# Designing a nanobody against a type I restriction-modification specificity protein

The target is a type I restriction modification DNA specificity domain-containing protein from Methanobacteriaceae.

Target sequence: MFSDEFKRFTLNELFISKKGKGLSKDKIQEDGENKCILYGELYTTYSQIISTIKSRTNIFEGVLSNKMDILMPCSTTTTGKDLATASVLLKENVLLGGDITILRKKKDILDEIYFAYYLSFCLNKTLTSLAQGSTIIHLYWNHIKNIEVLIPSKEEQIQIAKIIKLLDDKIEQSSLQINNLKDYKKGLLQKMFV

Starting nanobody, numbered sequentially: EVQLVESGGGLVQPGGSLRLSCTASGMISYIELMGWYRQAPGNQRELAATISDDGTTNYADSVKGRFTISRDKNTVYLQMNSLKPEDTAVYYCHLAYHNRDGELEDYWGQGTQVTVSS

The two are predicted to dock like this:
């Protein structure tokens, strides 16, 4: 962040919100015709950028994604920290299940990849503090829409997002290398008789 | 609509055992979590034990090693061993489930009295 100027907005000024609908874990089928996302996957399965969809269903009715939708989970049985996350979806026509908040930008001053990181890391404590409930924890659009944010230029947003993405890619590459070495070690040990 | 059928409570001497059961039925798309909460007179309702859809269990420290939660489809069981007077409470079955819109909701049983007394 190298600019001295930031612009102030509320989330409601930046986004139109929608909700996902339907679907549950029992509707998931590996050979299903349609790609889908369930709210729990947003804090268990995916990170800030979703390019490959892991779940499928044979359900046809529901709410479909646009490319570059930002997704946030609305509910959990664990803690409010799990709800303080956002993911940008790079695919259109994905069925979006219930308890998903869908954010679509109103203004072309936003980079959605940047903002998924911003919501997840810069606003993490704020989002966590707004989560409500005891046995089931909720975080809805009405809880967050009036949050004020400071936004750098779109060019700075893009540059920051590229750097973070490169770091995330390097972390993933290193994790794969570690797993490959563990698998190789395990294979050698399995050939040993003691 | 959702229904819970609870059973298994009663009066037992210290050191005794009881087994609670709770069966969920009705308009339930998916059960994410089932469990038991308890409430002694004058206290707030507190966790006793839960079991998630993948079999992960969670216990209050006060019951660890004495209580065992298990699940068979839509029925949850709480085996309570080595019962103490402090375990005296109303035990509520709790269900966290997905409704028809895919939204996560609570449902609570009517409660089962457990009394541990000499």
């Amino acid at each position: 962040m190298f600019s001295d100027e930031f612009k102030r907005f509320t989330l409601n000024e930046l986004f139109i919100s929608k909700k996902g609908k339907g679907l549950s874990k029992d509707k998931i089928q590996e050979d299903g015709e349609n790609k889908c996302i369930l709210y729990g996957e947003l804090y268990t399965t995916y990170s800030q950028i979703i390019s490959t969809i892991k779940s499928r269903t044979n359900i046809f009715e529901g709410v479909l994604s646009n490319k570059m939708d930002i997704l946030m989970p609305c509910s959990t049985t664990t803690t409010g920290k799990d709800l303080a996350t956002a993911s940008v979806l790079l695919k259109e026509n994905v069925l979006l299940g219930g308890d998903i908040t869908i954010l679509r930008k109103k203004k072309d001053i936003l980079d959605e990849i940047y903002f998924a990181y911003y919501l997840s890391f810069c606003l993490n404590k704020t989002l966590t503090s707004l989560a409500q409930g005891s046995t089931i924890i909720h975080l809805y659009w009405n809880h967050i829409k009036n949050i004020e944010v400071l936004i750098p230029s779109k060019e700075e947003q893009i540059q920051i997002a590229k750097i973070i993405k490169l770091l995330d890619d390097k972390i993933e590459q290193s994790s794969l290398q570690i797993n490959n070495l563990k698998d190789y070690k395990k294979g050698l040990l399995q050939k040993m008789f003691v | 609509e959702v229904q819970l059928v609870e059973s298994g409570g009663g009066l037992v001497q210290p050191g005794g055992s009881l087994r609670l059961s709770c069966t969920a039925s009705g308009m339930i798309s998916y059960i994410e979590l089932m469990g038991w909460y308890r409430q002694a007179p004058g206290n707030q309702r507190e966790l006793a034990a839960t079991i998630s859809d993948d079999g992960t269990t969670n216990y209050a420290d006060s019951v660890k090693g004495r209580f065992t939660i298990s699940r068979d489809k839509n029925t949850v069981y709480l085996q309570m061993n080595s019962l103490k007077p402090e375990d005296t409470a109303v035990y509520y079955c709790h269900l966290a489930y997905h409704n028809r819109d895919g939204e996560l909701e609570d449902y609570w049983g009517q409660g089962t009295q457990v009394t541990v007394s000499s």

All structures and binding effects here come from computer prediction, not from laboratory experiments.

## Round 1

Problem: The binder's His98, in CDR3, touches target Ser24 and hydrogen-bonds to target Tyr39. What does p.His98Trp do?

Solution: The swap is predicted to weaken binding. Tryptophan spreads over target Leu23, Ser24, Lys25, Leu38 and Tyr39 but loses the hydrogen bond, which the added surface apparently cannot replace.

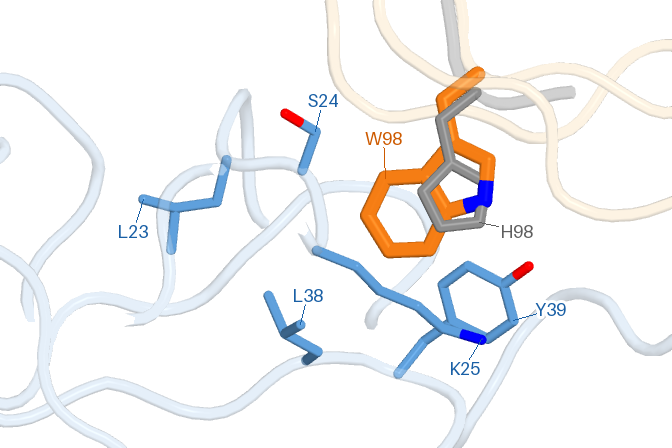
p.His98Trp near target Leu23 to Lys25, Leu38 and Tyr39, with the old side chain gray, the new one orange and target residues blue. Throughout, dashed lines are the polar contacts of just the one model drawn; the discussion ignores those that don't recur across predictions.

## Round 2

Problem: In CDR1, Leu33 rests against target Thr77. How does p.Leu33Phe fare?

Solution: Predicted affinity falls. The ring still meets Thr77, but binder Glu32 and His98 lose their hydrogen bonds to target Tyr39, and Glu32 pairs with target Lys25 instead. The extra bulk probably displaces these neighbors.

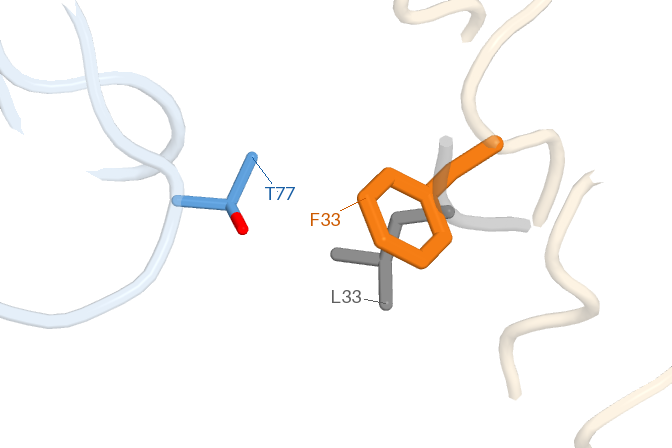
p.Leu33Phe beside target Thr77.

## Round 3

Problem: Glu103 in CDR3 forms a salt bridge with target Lys19 while lying against the target's negatively charged Asp99. What follows from p.Glu103Asn?

Solution: Computed binding goes up, making this the current lead. Asparagine gives up the salt bridge but stays against Asp99 and hydrogen-bonds to its backbone. That bond and relief from charge repulsion likely outweigh the loss.

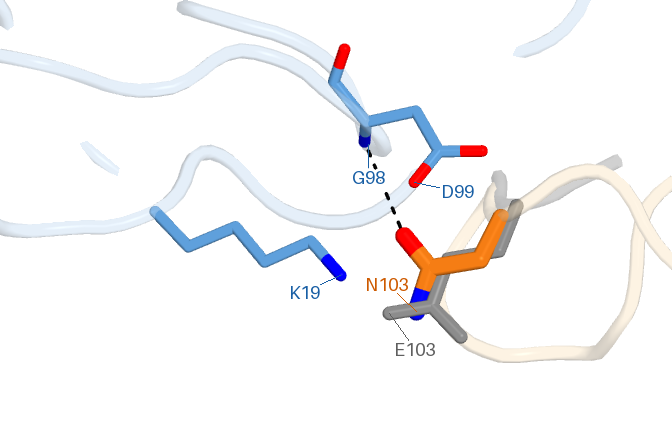
p.Glu103Asn with target Lys19, Gly98 and Asp99.

## Round 4

Problem: Asp106 in CDR3 leans on target Ile136. What is the effect of p.Asp106Glu?

Solution: It is expected to enhance affinity and joins Asn103 in the current lead. Glutamate touches the same Ile136, so the contacts do not explain the gain.

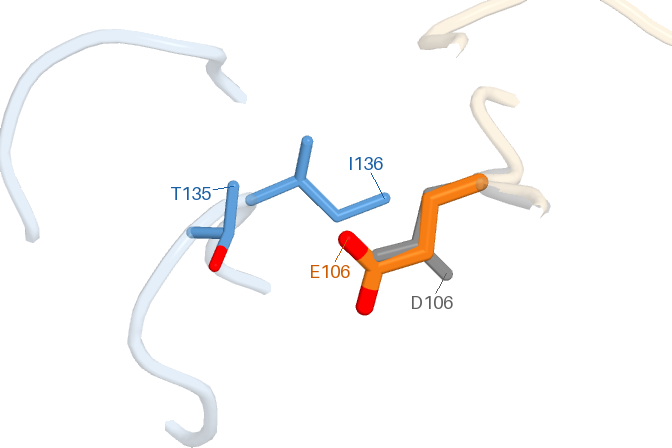
p.Asp106Glu near target Thr135 and Ile136.

## Round 5

Problem: The binder's Leu33 still contacts target Thr77. What happens with p.Leu33Arg?

Solution: The swap is computed to be unfavorable. Arginine keeps that contact and hydrogen-bonds to the backbone of target Thr135, but binder Glu32 loses its bond to target Tyr39. As with phenylalanine, a larger residue seems to unsettle its neighbor.

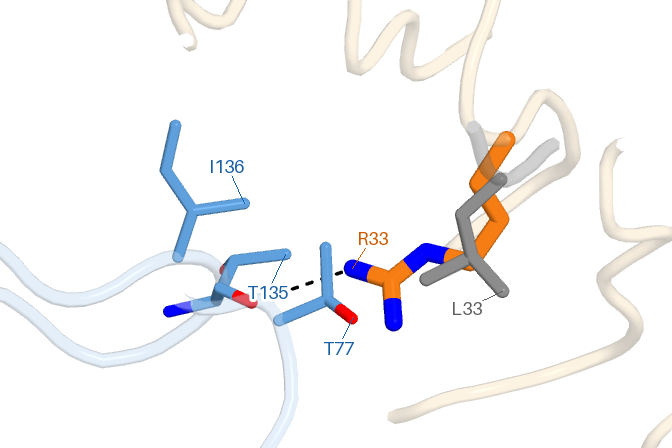
p.Leu33Arg with target Thr77, Thr135 and Ile136.

## Round 6

Problem: Thr56 in CDR2 makes no lasting contact with the target. Does p.Thr56Ile matter?

Solution: Predicted affinity is essentially unchanged, and threonine stays. Isoleucine also fails to engage the target, presumably leaving its hydrophobic surface nothing to bury against.

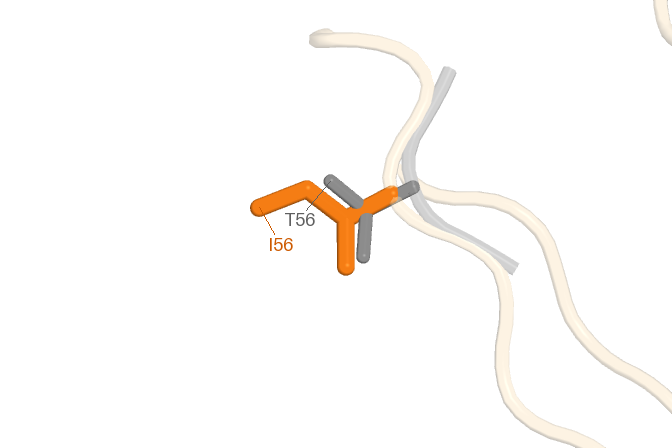
p.Thr56Ile, with no target residue near enough to draw.

## Round 7

Problem: Glu105 in CDR3 only grazes target Ile136. What does reversing its charge with p.Glu105Lys do?

Solution: Computed binding holds about level, so the swap is not kept. Lysine brushes Ile136 just as lightly, suggesting that charge matters little here.

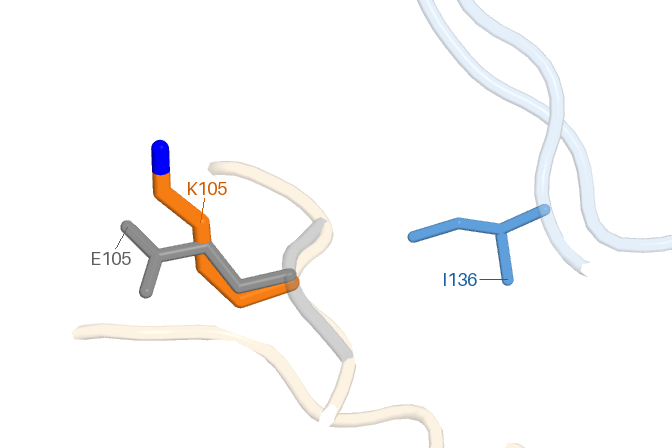
p.Glu105Lys near target Ile136.

## Round 8

Problem: In the current lead, binder His98 lies against target Tyr39 and hydrogen-bonds to it. How does p.His98Gln compare?

Solution: This swap is predicted to strengthen binding and is carried forward. Glutamine keeps both interactions, touches target Ser24 and hydrogen-bonds to the backbone of target Lys25. Binder Glu106 also gains a hydrogen bond to target Thr135. Unlike tryptophan, the slim amide can apparently satisfy polar partners on both sides.

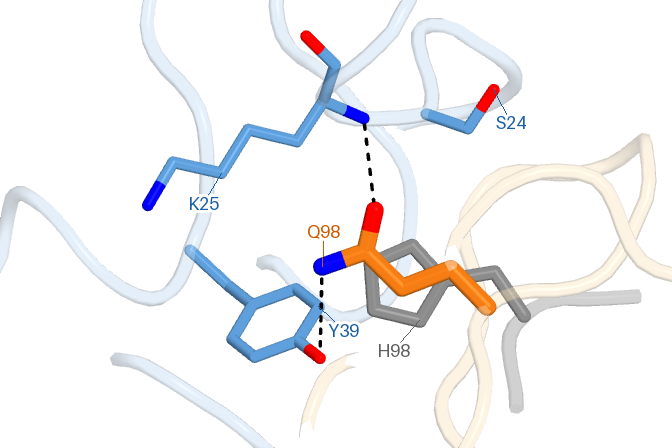
p.His98Gln among target Ser24, Lys25 and Tyr39.

## Round 9

Problem: Gly102 in CDR3 skims target Gly22, Leu23, Ser24, Tyr39, Gly98 and Asp99. What comes of p.Gly102Asn?

Solution: Computed binding goes down. Asparagine presses against target Gly22 through Ser24, while binder Gln98 loses its hold on target Ser24 and the Lys25 backbone. The new side chain probably crowds a tight space.

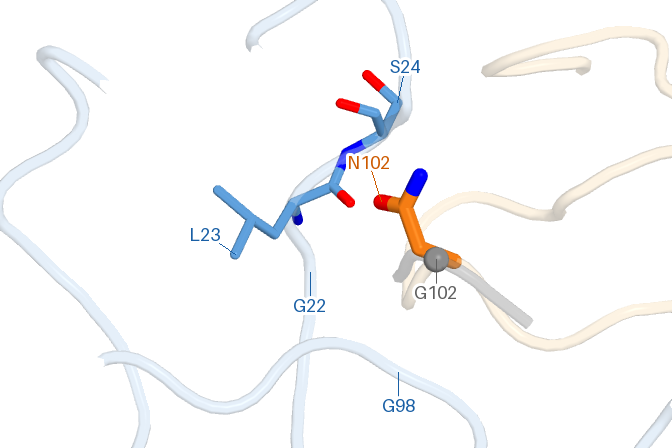
p.Gly102Asn with target Gly22, Leu23, Ser24 and Gly98.

## Round 10

Problem: Asp101 in CDR3 shares a backbone-to-backbone hydrogen bond with target Gly22. What does p.Asp101Gln change?

Solution: Expected affinity stays much the same, and aspartate remains. The bond survives, likely because it needs no particular side chain.

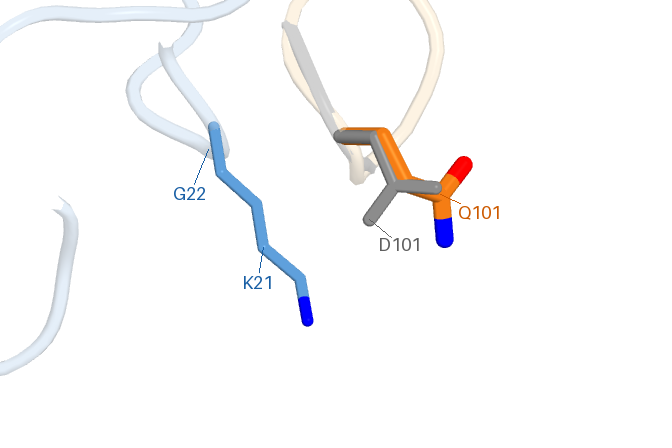
p.Asp101Gln beside target Lys21 and Gly22.

## Round 11

Problem: The binder's Glu106 now hydrogen-bonds to target Thr135 and contacts target Ile136. How does the reversal p.Glu106Asp fare?

Solution: It is expected to reduce affinity, in agreement with round 4. Aspartate keeps both contacts, but binder Gln98 trades target Tyr39 for the backbone of target Leu23, and binder Glu32 leaves target Thr77. The shorter side chain may shift how the nanobody sits.

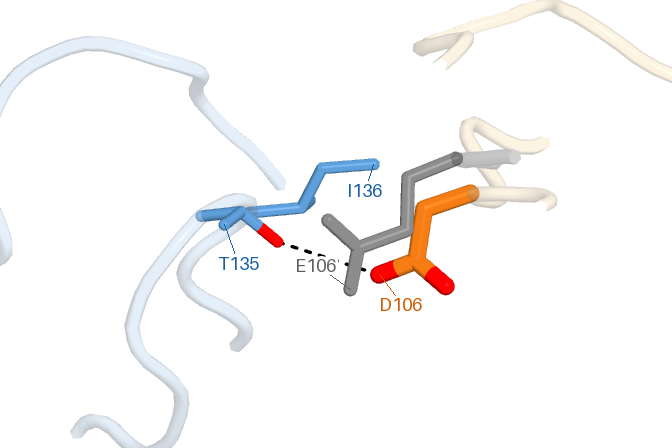
p.Glu106Asp near target Thr135 and Ile136.

## Round 12

Problem: Leu104 in CDR3 nestles among target Ser75, Thr76, Thr77 and Ile136, with its backbone hydrogen-bonded to target Asp99. What does p.Leu104Thr do?

Solution: Predicted affinity falls sharply. Threonine keeps Ile136 and Asp99 but loses Ser75 through Thr77. It hydrogen-bonds to target Tyr39, which binder Gln98 releases. A short polar residue seems a poor fit for this pocket.

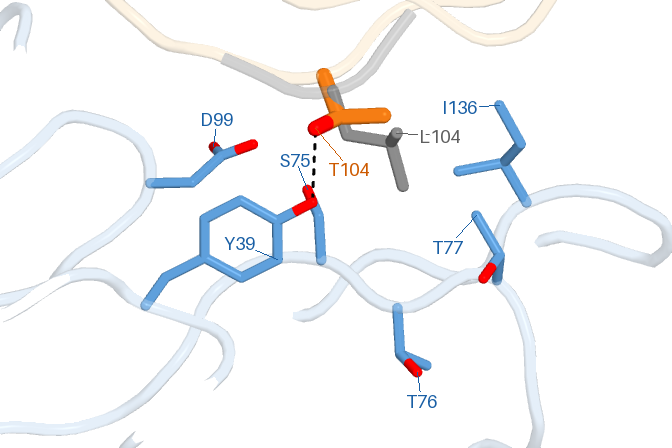
p.Leu104Thr with target Tyr39, Ser75 to Thr77, Asp99 and Ile136.

## Round 13

Problem: Binder Gly102 lightly brushes target Gly22 through Ser24, Tyr39, Gly98 and Asp99. What follows from the hydrophobic swap p.Gly102Leu?

Solution: Computed binding goes down steeply. The complex cannot be modelled reliably, so no new contacts can be trusted. Lack of room is a plausible cause, as with asparagine.

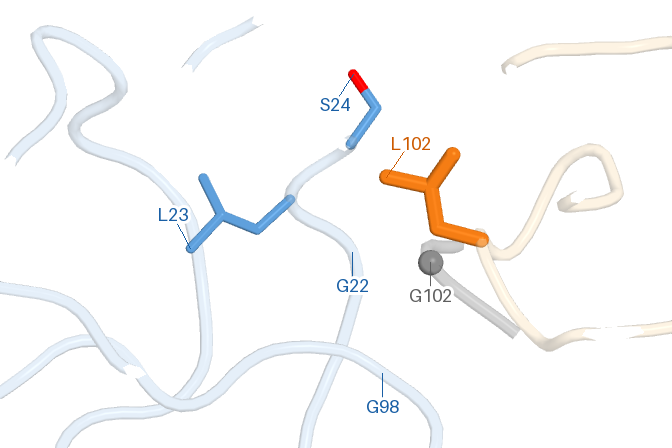
p.Gly102Leu near target Gly22, Leu23, Ser24 and Gly98.

## Round 14

Problem: With binder Gly102 skimming those same target residues, how does the branched side chain of p.Gly102Ile fare?

Solution: The swap is predicted to weaken binding. Isoleucine meets target Gly22 through Ser24 and Gly98, but binder Gln98 again lets go of target Ser24 and Lys25. Polar and hydrophobic replacements both lose, suggesting that this spot needs glycine's small size or backbone flexibility.

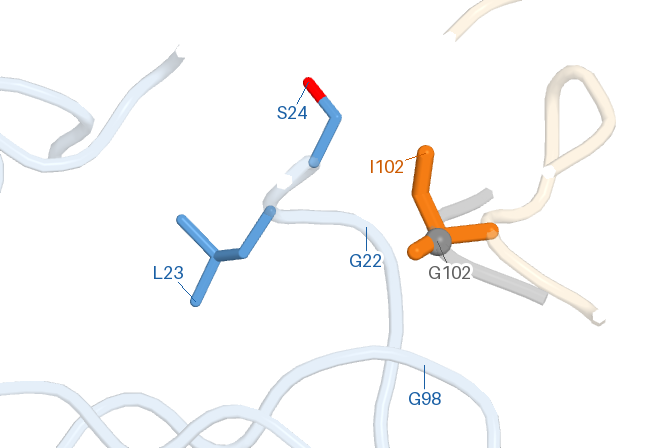
p.Gly102Ile with target Gly22, Leu23, Ser24 and Gly98.

## Round 15

Problem: Binder Leu104 occupies the space between target Ser75 through Thr77 and Ile136. What is the effect of p.Leu104Phe?

Solution: It is computed to be strongly unfavorable. The ring keeps most of leucine's contacts but exchanges target Thr76 for Tyr39, and binder Gln98 again loses Tyr39. Taken with threonine, this implies that the pocket demands leucine's size and shape.

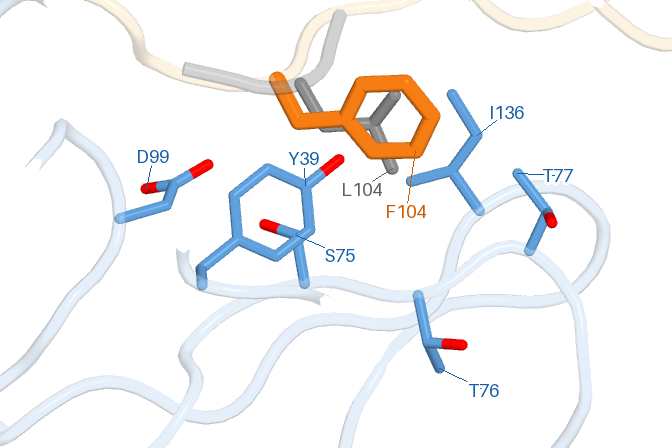
p.Leu104Phe with target Tyr39, Ser75 to Thr77, Asp99 and Ile136.

## Round 16

Problem: Binder Gln98 touches target Ser24 and hydrogen-bonds to target Tyr39 and the Lys25 backbone. What happens with p.Gln98Arg?

Solution: Predicted affinity falls. Arginine keeps Tyr39, hydrogen-bonds to target Ser75 and forms a salt bridge with target Asp99, but abandons Ser24 and Lys25. Linking that loop to Tyr39 appears more valuable than the new charge pair.

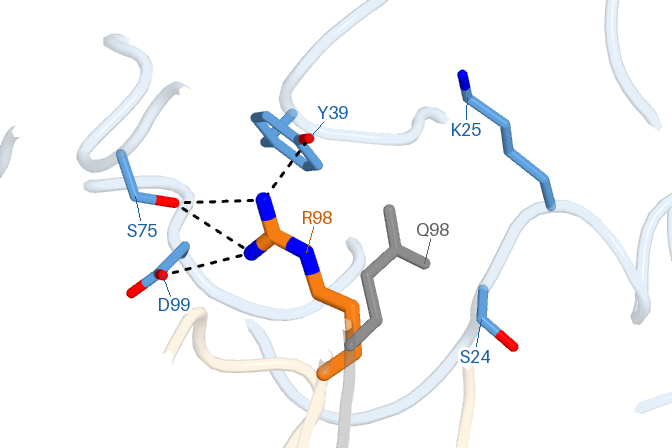
p.Gln98Arg among target Ser24, Lys25, Tyr39, Ser75 and Asp99.

## What the predictions favor

The best design carries p.His98Gln + p.Glu103Asn + p.Asp106Glu. Its interface is modelled confidently, and its predicted binding is far stronger than the starting nanobody's.

Final sequence: EVQLVESGGGLVQPGGSLRLSCTASGMISYIELMGWYRQAPGNQRELAATISDDGTTNYADSVKGRFTISRDKNTVYLQMNSLKPEDTAVYYCHLAYQNRDGNLEEYWGQGTQVTVSS

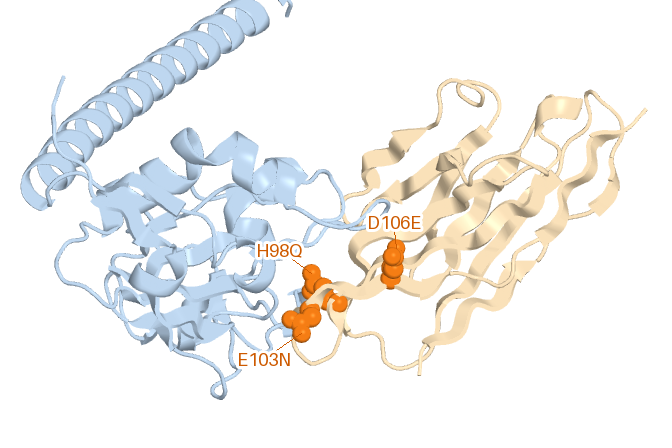
The final complex, with the target pale blue, the binder pale orange and the changed side chains as orange spheres.

The predictions favor a closely fitting CDR3. It needs a neutral amide at 98 linking target Lys25 and Tyr39, glycine at 102, and asparagine at 103 beside target Asp99. Leucine suits the pocket around 104, and glutamate is preferred to aspartate at 106, by target Thr135 and Ile136.

Outside CDR3, leucine at 33 suits target Thr77 while leaving binder Glu32 bonded to target Tyr39. Binder Tyr30 contacts target Lys25 and Asp26, binder Asp53 pairs with Lys25, and framework Tyr37 and Trp108 rest against target Thr135, though none of these was varied. Binder positions 56, 101 and 105 tolerate the swaps tried.

The models argue against larger residues at binder positions 33 and 98, a side chain at 102, a smaller polar or bulkier aromatic residue at 104, and negative charge at 103. New contacts tend not to pay when they cost existing hydrogen bonds to target Tyr39 or the Lys25 backbone.